The target is a DUF4431 domain-containing protein from Hyphomicrobiales.

Target sequence: MRLKYVLGAAILMVLSTPAMAQECARWGEPAELSGILVEGIYPGPPEYESVERGDAAYTALLLHLTTPICVSEGSDPEEPAIESTELVQLACSPKRISRLKSGERITVSGTLFSAHTGYHVTPALLDCQ

Starting minibinder: RPKMTLEYIFKQLTRYLVKGKLPAIVRKRLAANPELAAEHEEFKERFLAFLAAGGKDKAALRELGDEFQAFLNRVSQ

The predicted pose of the binder on its target:
Amino acid sequence: MRLKYVLGAAILMVLSTPAMAQECARWGEPAELSGILVEGIYPGPPEYESVERGDAAYTALLLHLTTPICVSEGSDPEEPAIESTELVQLACSPKRISRLKSGERITVSGTLFSAHTGYHVTPALLDCQ
Amino acid sequence: RPKMTLEYIFKQLTRYLVKGKLPAIVRKRLAANPELAAEHEEFKERFLAFLAAGGKDKAALRELGDEFQAFLNRVSQ
């Protein structure tokens, strides 16, 4: 006398690979960044090297990120991969800037773009109009 | 932050004004604002004139470059 057990089909659990979560930001795509708003004084024209040696002073608004970000390489030669940055310069409209408080934790939405002028003091900037 | 050498300035002016290879943010803003687009065309005319004059006046290149840096900064504001 044989007992037959019919084993049901093996449960193939499609294991979702856990999203390896830390996907980098992408140039030109929407981003939402959080951090502490700070101001920095930087050298501007003509040499963009030293206020003490005669370059004009320029005040940049920076977001010191709560969590550093990376940015994937873009298609433009001026859109490099950024392995890690904890500072992002803000390029917001004056109206939007007027609502921001230096020294406070804020969240700002916009699109990332790469530094391309002497006024751009971080490798990635946030276009936040 | 890009190092603002005369070589970098010349390459940027060539790329942006002659070859028409603009950063995406700049293209977007010029398309939305005819006055900025007109200023951009004026910079193109000035750079072409600089090249036609021989392209060797370093002071003129620095001045044009500094004005273009300020313009690009306004465009991305």
């Amino acid at each position: 006398m044989r007992l037959k057990y019919v084993l049901g089909a093996a449960i193939l659990m499609v294991l979702s690979t856990p999203a390896m979560a830390q996907e980098c930001a992408r140039w030109g795509e929407p981003a939402e960044l959080s951090g502490i708003l700070v101001e920095g004084i930087y050298p501007g024209p003509p040499e963009y090297e030293s206020v003490e040696r005669g370059d004009a002073a320029y005040t940049a608004l920076l977001l010191h990120l709560t969590t550093p970000i990376c940015v994937s390489e873009g298609s433009d030669p001026e859109e490099p991969a950024i392995e890690s940055t904890e500072l992002v310069q803000l390029a917001c409209s004056p109206k939007r800037i007027s609502r921001l408080k230096s020294g406070e934790r804020i969240t700002v939405s916009g699109t990332l773009f790469s530094a391309h002028t002497g006024y751009h003091v971080t490798p990635a900037l946030l276009d936040c109009q | 932050r890009p190092k603002m050498t005369l070589e970098y300035i010349f390459k940027q002016l060539t790329r942006y004004l002659v070859k028409g290879k603009l950063p995406a943010i700049v293209r977007k803003r010029l398309a939305a604002n005819p006055e900025l687009a007109a200023e951009h065309e004026e910079f193109k005319e000035r750079f072409l004139a600089f090249l036609a004059a021989g392209g060797k006046d370093k002071a003129a290149l620095r001045e044009l470059g500094d004005e273009f840096q300020a313009f690009l900064n306004r465009v991305s504001q």

All the structures and effects we discuss come from computation, and none has been measured by experiment.

With R1Q/I25L, the binder likely ranks below the starting design. That design is our template, the best so far, on which each variant is built. In it, the binder's R1 hydrogen bonds to the backbone of target P43 and G118 and lies against target V121, while its I25, in helix 2, rests on target F113 and D127. Glutamine gives up arginine's charge and reach, and leucine branches differently from isoleucine. The variant cannot be placed reliably on the target, so we can't tell which change matters, and we keep the template.

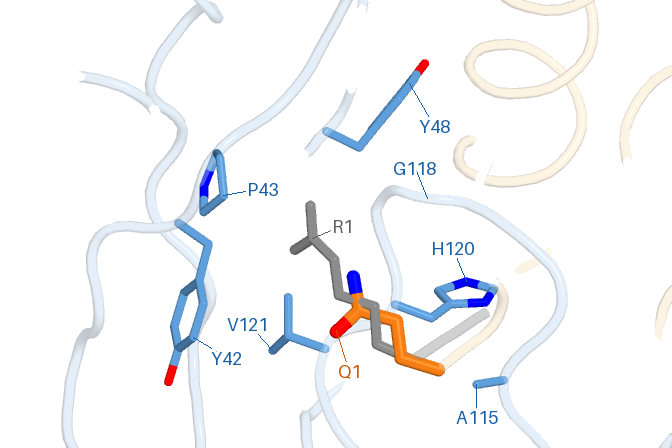
R1Q near target Y42, P43, G118 and V121, with the old side chain in gray, the new one in orange and target residues in blue. In every panel, a dashed line is a polar contact in that particular model; the text counts only contacts that most of the models share.

Carrying R29K/D66N, the complex appears far more stable than the template. In helix 2, lysine keeps the salt bridge that arginine made with target D127. In helix 4, the binder's D66 only grazed target P45, P46 and Y48, whereas N66 nestles against P46 and Y48, hydrogen bonding to the backbone of the first and to the tyrosine as well. The binder's R1 also gains a hydrogen bond to target Y58. An amide can donate to a backbone carbonyl, which a charged carboxylate cannot, so N66 is a plausible source of the gain, although the substitutions aren't tested separately. Both go into the new template.

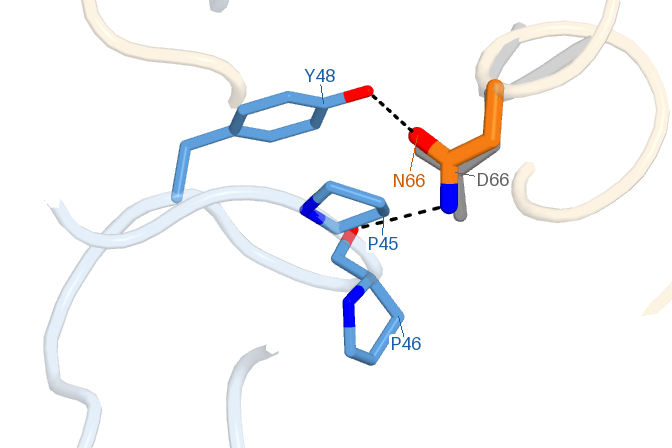
D66N with target P45, P46 and Y48.

The R62W substitution is predicted to reduce affinity sharply. The binder's R62, in helix 4, hydrogen bonds to the backbone of target P46, and tryptophan merely brushes that proline. Binder N66 no longer sits against target Y48, and R1 loses its bond to target Y58. This target loop seems to suit a long, flexible donor better than a rigid ring, so arginine stays.

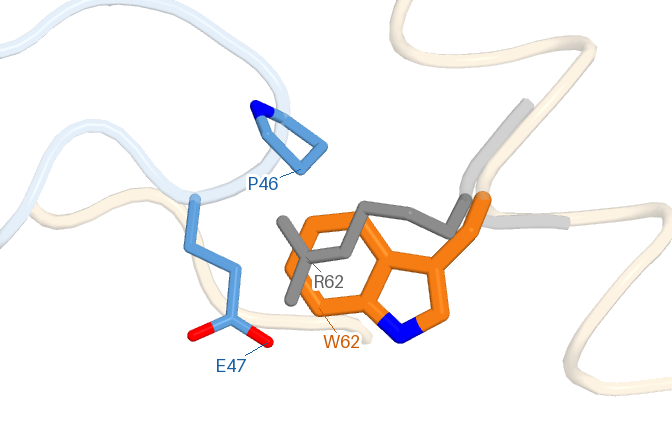
R62W with target P46 and E47.

Given Q69N, predicted binding stays level. The binder's Q69, also in helix 4, touches target Y48, T117 and Y119 and hydrogen bonds to the backbone of G118. Asparagine, one carbon shorter, lets go of the tyrosines but keeps T117 and the hydrogen bond. Elsewhere, binder R15 gains a salt bridge with target E78, which may help compensate. Either amide appears to serve, and we stay with glutamine.

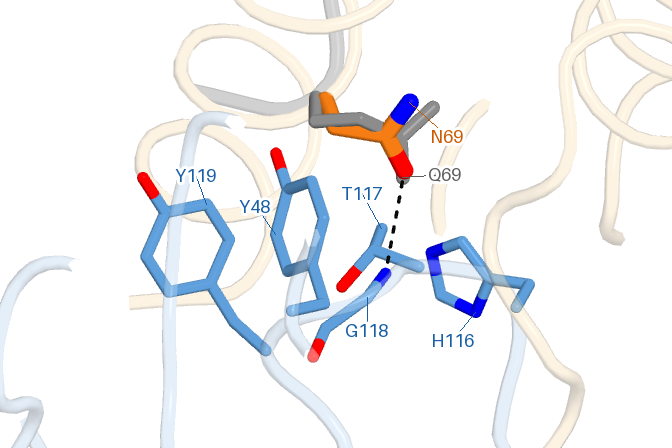
Q69N with target Y48, T117, G118 and Y119.

With V26P, the binder likely ranks far below the template. Its V26, in helix 2, leans on target H116. Proline makes no lasting contact, and the whole binder docks differently. Since proline lacks the backbone NH that a helix normally uses, it may distort this segment as well as remove a contact. We keep the valine.

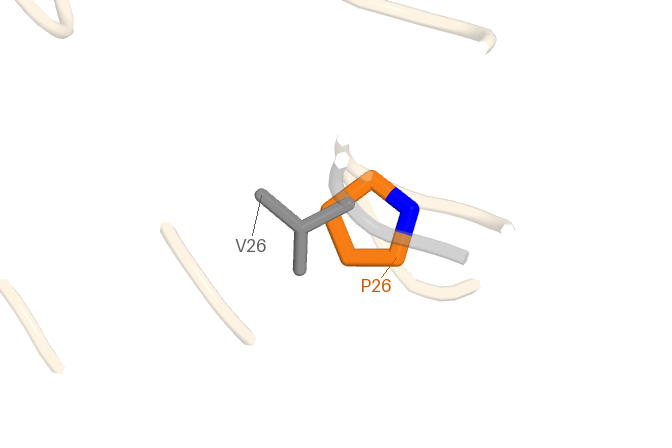
V26P, with the earlier binder laid onto the new pose and no target residue close enough to draw.

Carrying M4Q/K29L, the complex appears much less stable than the template. The binder's M4, in the N-terminal loop, lies against target Y48 and G118, and its K29 pairs with target D127. So we make a greasy contact polar, and we put a hydrocarbon where a carboxylate had its partner. Either could be costly, but with no trustworthy pose for the variant we can't divide the blame. Neither is kept.

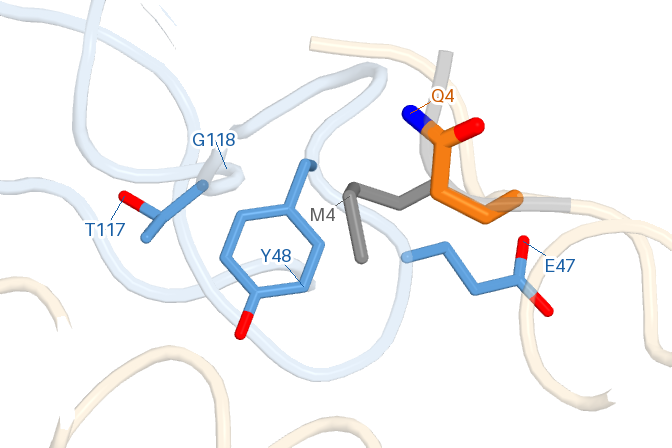
M4Q with target E47, Y48, T117 and G118, the variant laid onto the earlier design's pose.

The L13M substitution is predicted to enhance affinity. Neither leucine nor methionine at this helix 1 position makes lasting contact with the target. What changes lies elsewhere: binder M4 reaches target T117, binder R15 forms a salt bridge with target E78, and binder R1 loses its bond to target Y58. Perhaps methionine adjusts how the helices settle together, but the contacts offer no direct explanation. M13 joins the template.

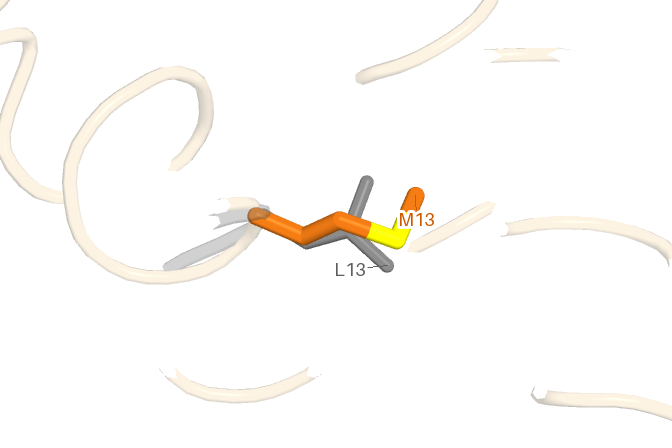
L13M, with no target residue close enough to draw.

Given P2T/K29H, predicted binding holds steady. The binder's P2, in the N-terminal loop, rests on target A115, H116 and T117, and threonine falls away from them. At binder position 29, histidine replaces the salt bridge to target D127 with a hydrogen bond, and lies against both D127 and Q129. This suggests that the aspartate can accept a hydrogen bond donor in place of lysine, though a gain at one site could mask a loss at the other. The template is unchanged.

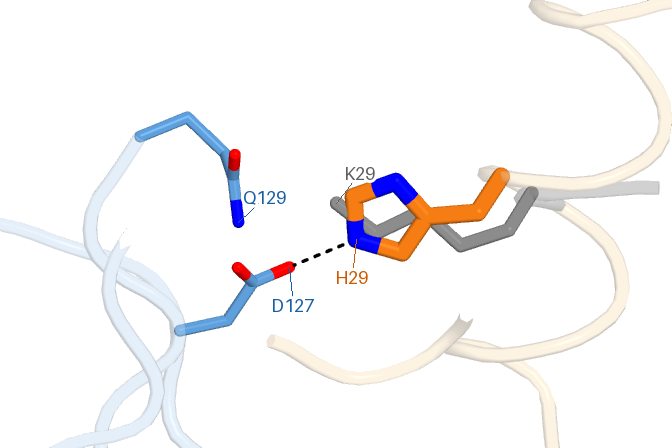
K29H with target D127 and Q129.

With F10R, the binder likely ranks alongside the template. Exchanging an aromatic ring for a charge is a drastic change in chemistry, but neither side chain at this helix 1 position engages the target, which may be why it matters so little here. We leave F10 in place.

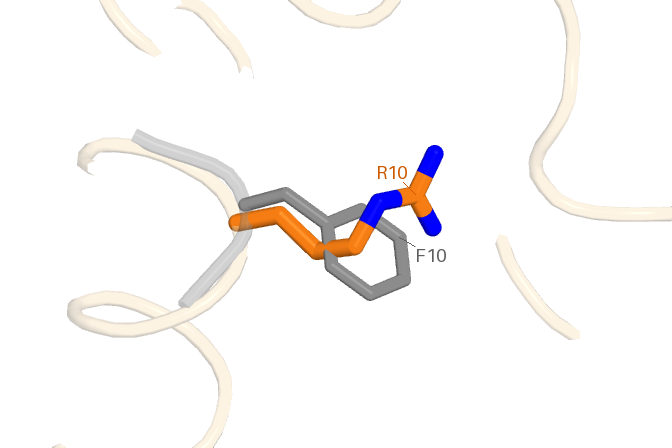
F10R, with no target residue near enough to show.

Carrying A70Y, the complex appears about as stable as the template. The binder's A70, in helix 4, hardly reaches target Y119, while tyrosine is large enough to lie against it. Notice that a new contact, even between aromatic residues, need not bring a predicted gain. Alanine stays.

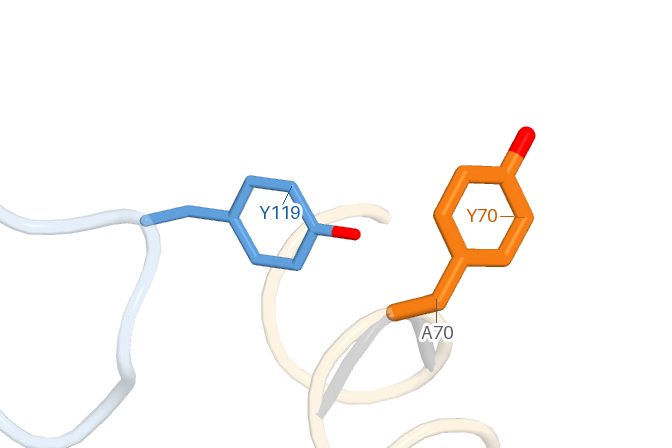
A70Y with target Y119.

The P2L substitution enhances predicted affinity. Leucine covers the same target residues as proline did, A115, H116 and T117, while the neighboring binder R1 loses its contact with target H120 and its bond to the backbone of target Y48. The contacts alone therefore don't account for the gain. Threonine left this patch uncovered, so one reading is that it suits a nonpolar side chain, and that leucine fits more snugly than proline. We carry L2 forward.

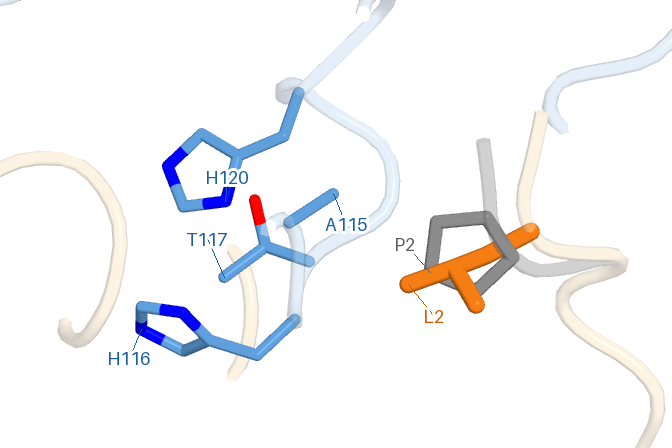
P2L with target A115, H116, T117 and H120.

Given R62S/Q69L, predicted binding drops steeply. In the current template, the binder's R62 has both its bond to the backbone of target P46 and a salt bridge with target E47, and the short serine makes neither. Leucine at binder position 69 still touches target Y48 and T117, but its side chain cannot hydrogen bond to G118. Over in helix 1, binder Y8 and Q12 also lose their bonds to the backbone of target H116. The losses are widespread and we can't assign them to one substitution, though the result agrees with R62W in pointing to the arginine. We keep neither.

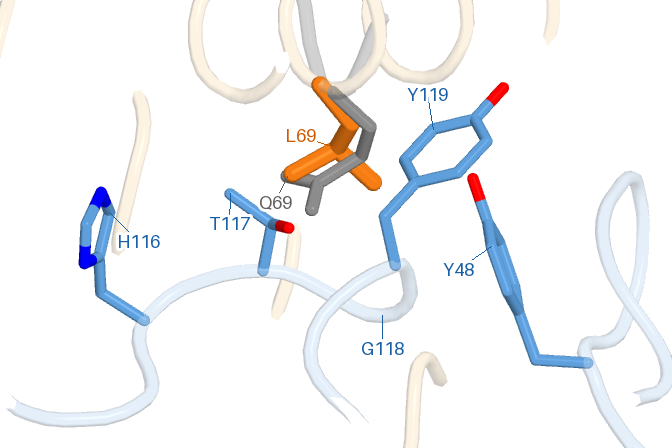
Q69L with target Y48, T117, G118 and Y119.

With I25V, the binder likely ranks level with the template. Valine keeps isoleucine's branching near the backbone and still meets target F113, giving up only the contact with target D127. The hydrophobic contact with the ring is probably the more useful part of this position's job. Isoleucine remains.

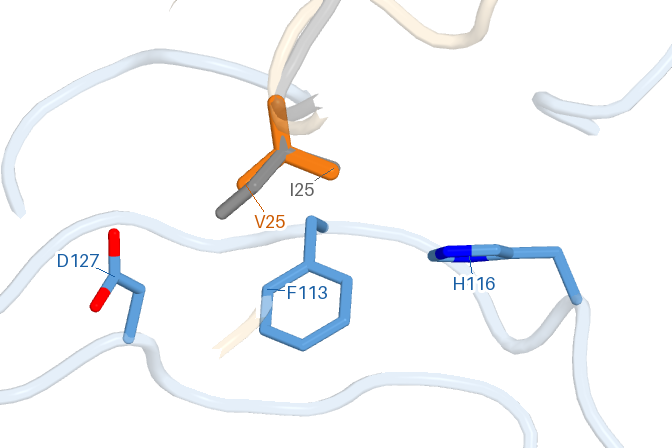
I25V with target F113, H116 and D127.

Carrying N73H, the complex appears no more or less stable than the template. The binder's N73, in helix 4, sits against target Y119. Histidine keeps that contact and extends to target Y58, touching it and hydrogen bonding to it, but binder Q69 loses its own contact with Y119. The changes may simply offset each other, and we retain asparagine.

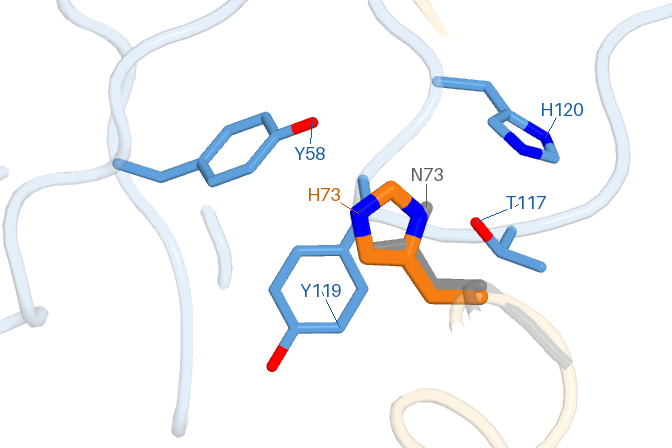
N73H with target Y58, T117, Y119 and H120.

The Q12F/A24L substitutions are predicted to reduce affinity greatly. The binder's Q12, in helix 1, hydrogen bonds to the backbone of target H116. Phenylalanine's ring can't do that, and it finds no lasting contact instead. Binder Y8 loses its bond to H116 too, and binder R62 loses its salt bridge with target E47. In helix 2, alanine only skims target D76, and leucine does little more, skimming D76 and G28. The loss of glutamine looks the likelier cause, though it isn't isolated. Both are set aside.

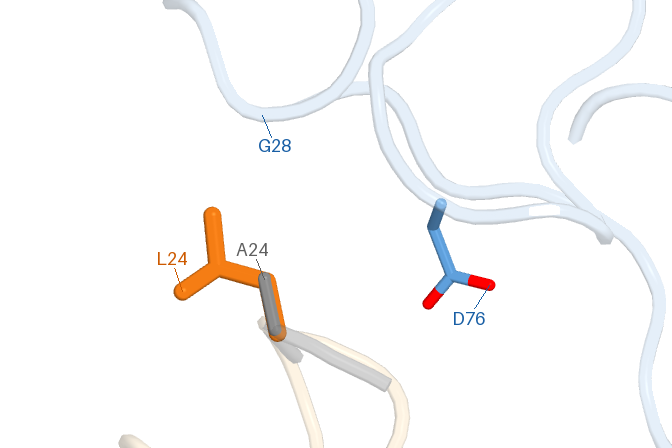
A24L with target G28 and D76.

Given K29M, predicted binding falls. Methionine is close to lysine in size but uncharged, so the salt bridge with target D127 disappears, leaving only a glancing contact with target Q129. The neighboring binder K28 takes up a salt bridge with D127, apparently without making up the loss. Together with the arginine, histidine and leucine we've seen here, this suggests that position 29 needs a polar partner for the aspartate. Lysine stays.

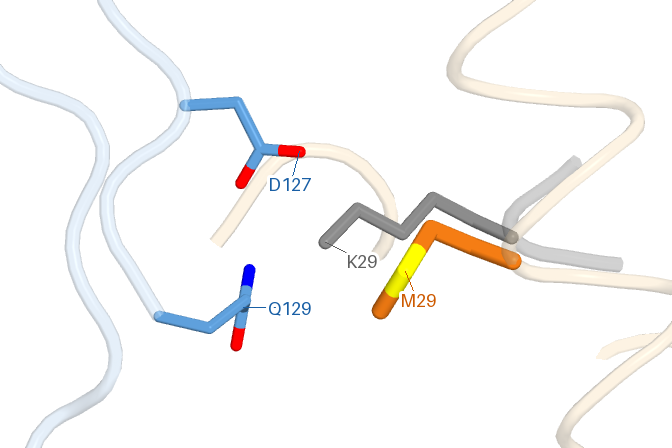
K29M with target D127 and Q129.

With A70F, the binder likely ranks alongside the template. Like tyrosine before it, phenylalanine lies against target Y119, which alanine scarcely reaches. With or without a hydroxyl, a ring here seems to be tolerated and to add little, so we keep alanine.

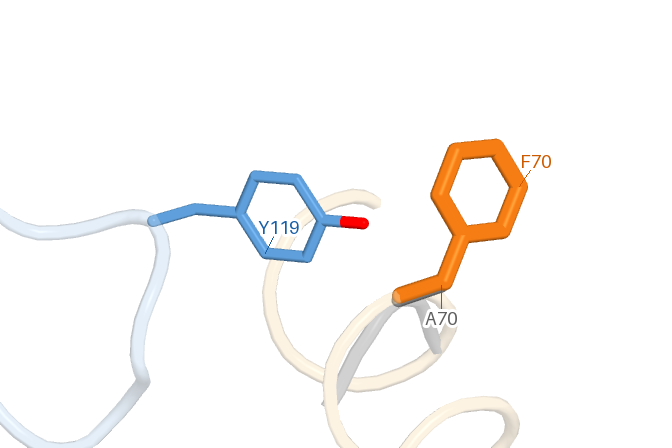
A70F with target Y119.

That leaves the template carrying P2L/L13M/R29K/D66N as our best design. It is predicted to bind far better than the starting design, and its interface is modelled with confidence.

Final sequence: RLKMTLEYIFKQMTRYLVKGKLPAIVRKKLAANPELAAEHEEFKERFLAFLAAGGKDKAALRELGNEFQAFLNRVSQ

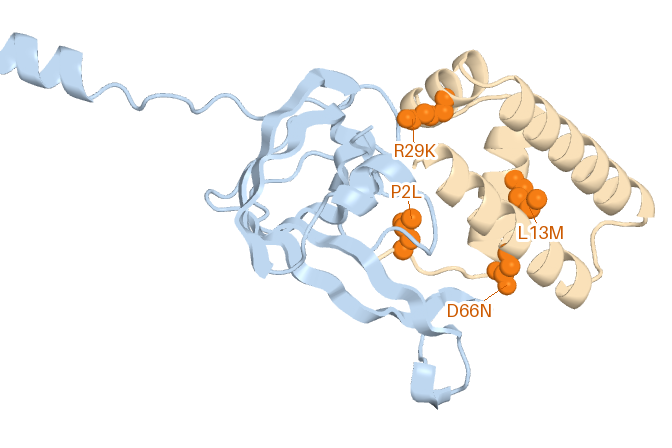
The final complex, with the target in pale blue, the binder in pale orange and the side chains that differ from the start as orange spheres.

So what does this target want? The predictions favor a binder that offers hydrogen bonds to its loop backbone. The binder's R62 and N66 address target P46, its Q69 and R1 address target G118, and its Y8 and Q12 address target H116. That means a long, positive side chain at 62, which also reaches target E47, and amides at 66, at 69 and probably at 12. Target D127 is best met by a positive or hydrogen bonding residue at binder position 29.

Around those bonds, the predictions favor nonpolar contacts: leucine at binder position 2 against target A115 through T117, methionine at 4 against target Y48, isoleucine or valine at 25 against target F113, and valine at 26 against target H116. Methionine at 13 is favored too, apparently indirectly. Extra rings at binder positions 70 and 73 bring no predicted gain. What the predictions warn against is proline at 26, and replacing the polar residues at 29 and 62, and probably 12, with hydrophobic ones.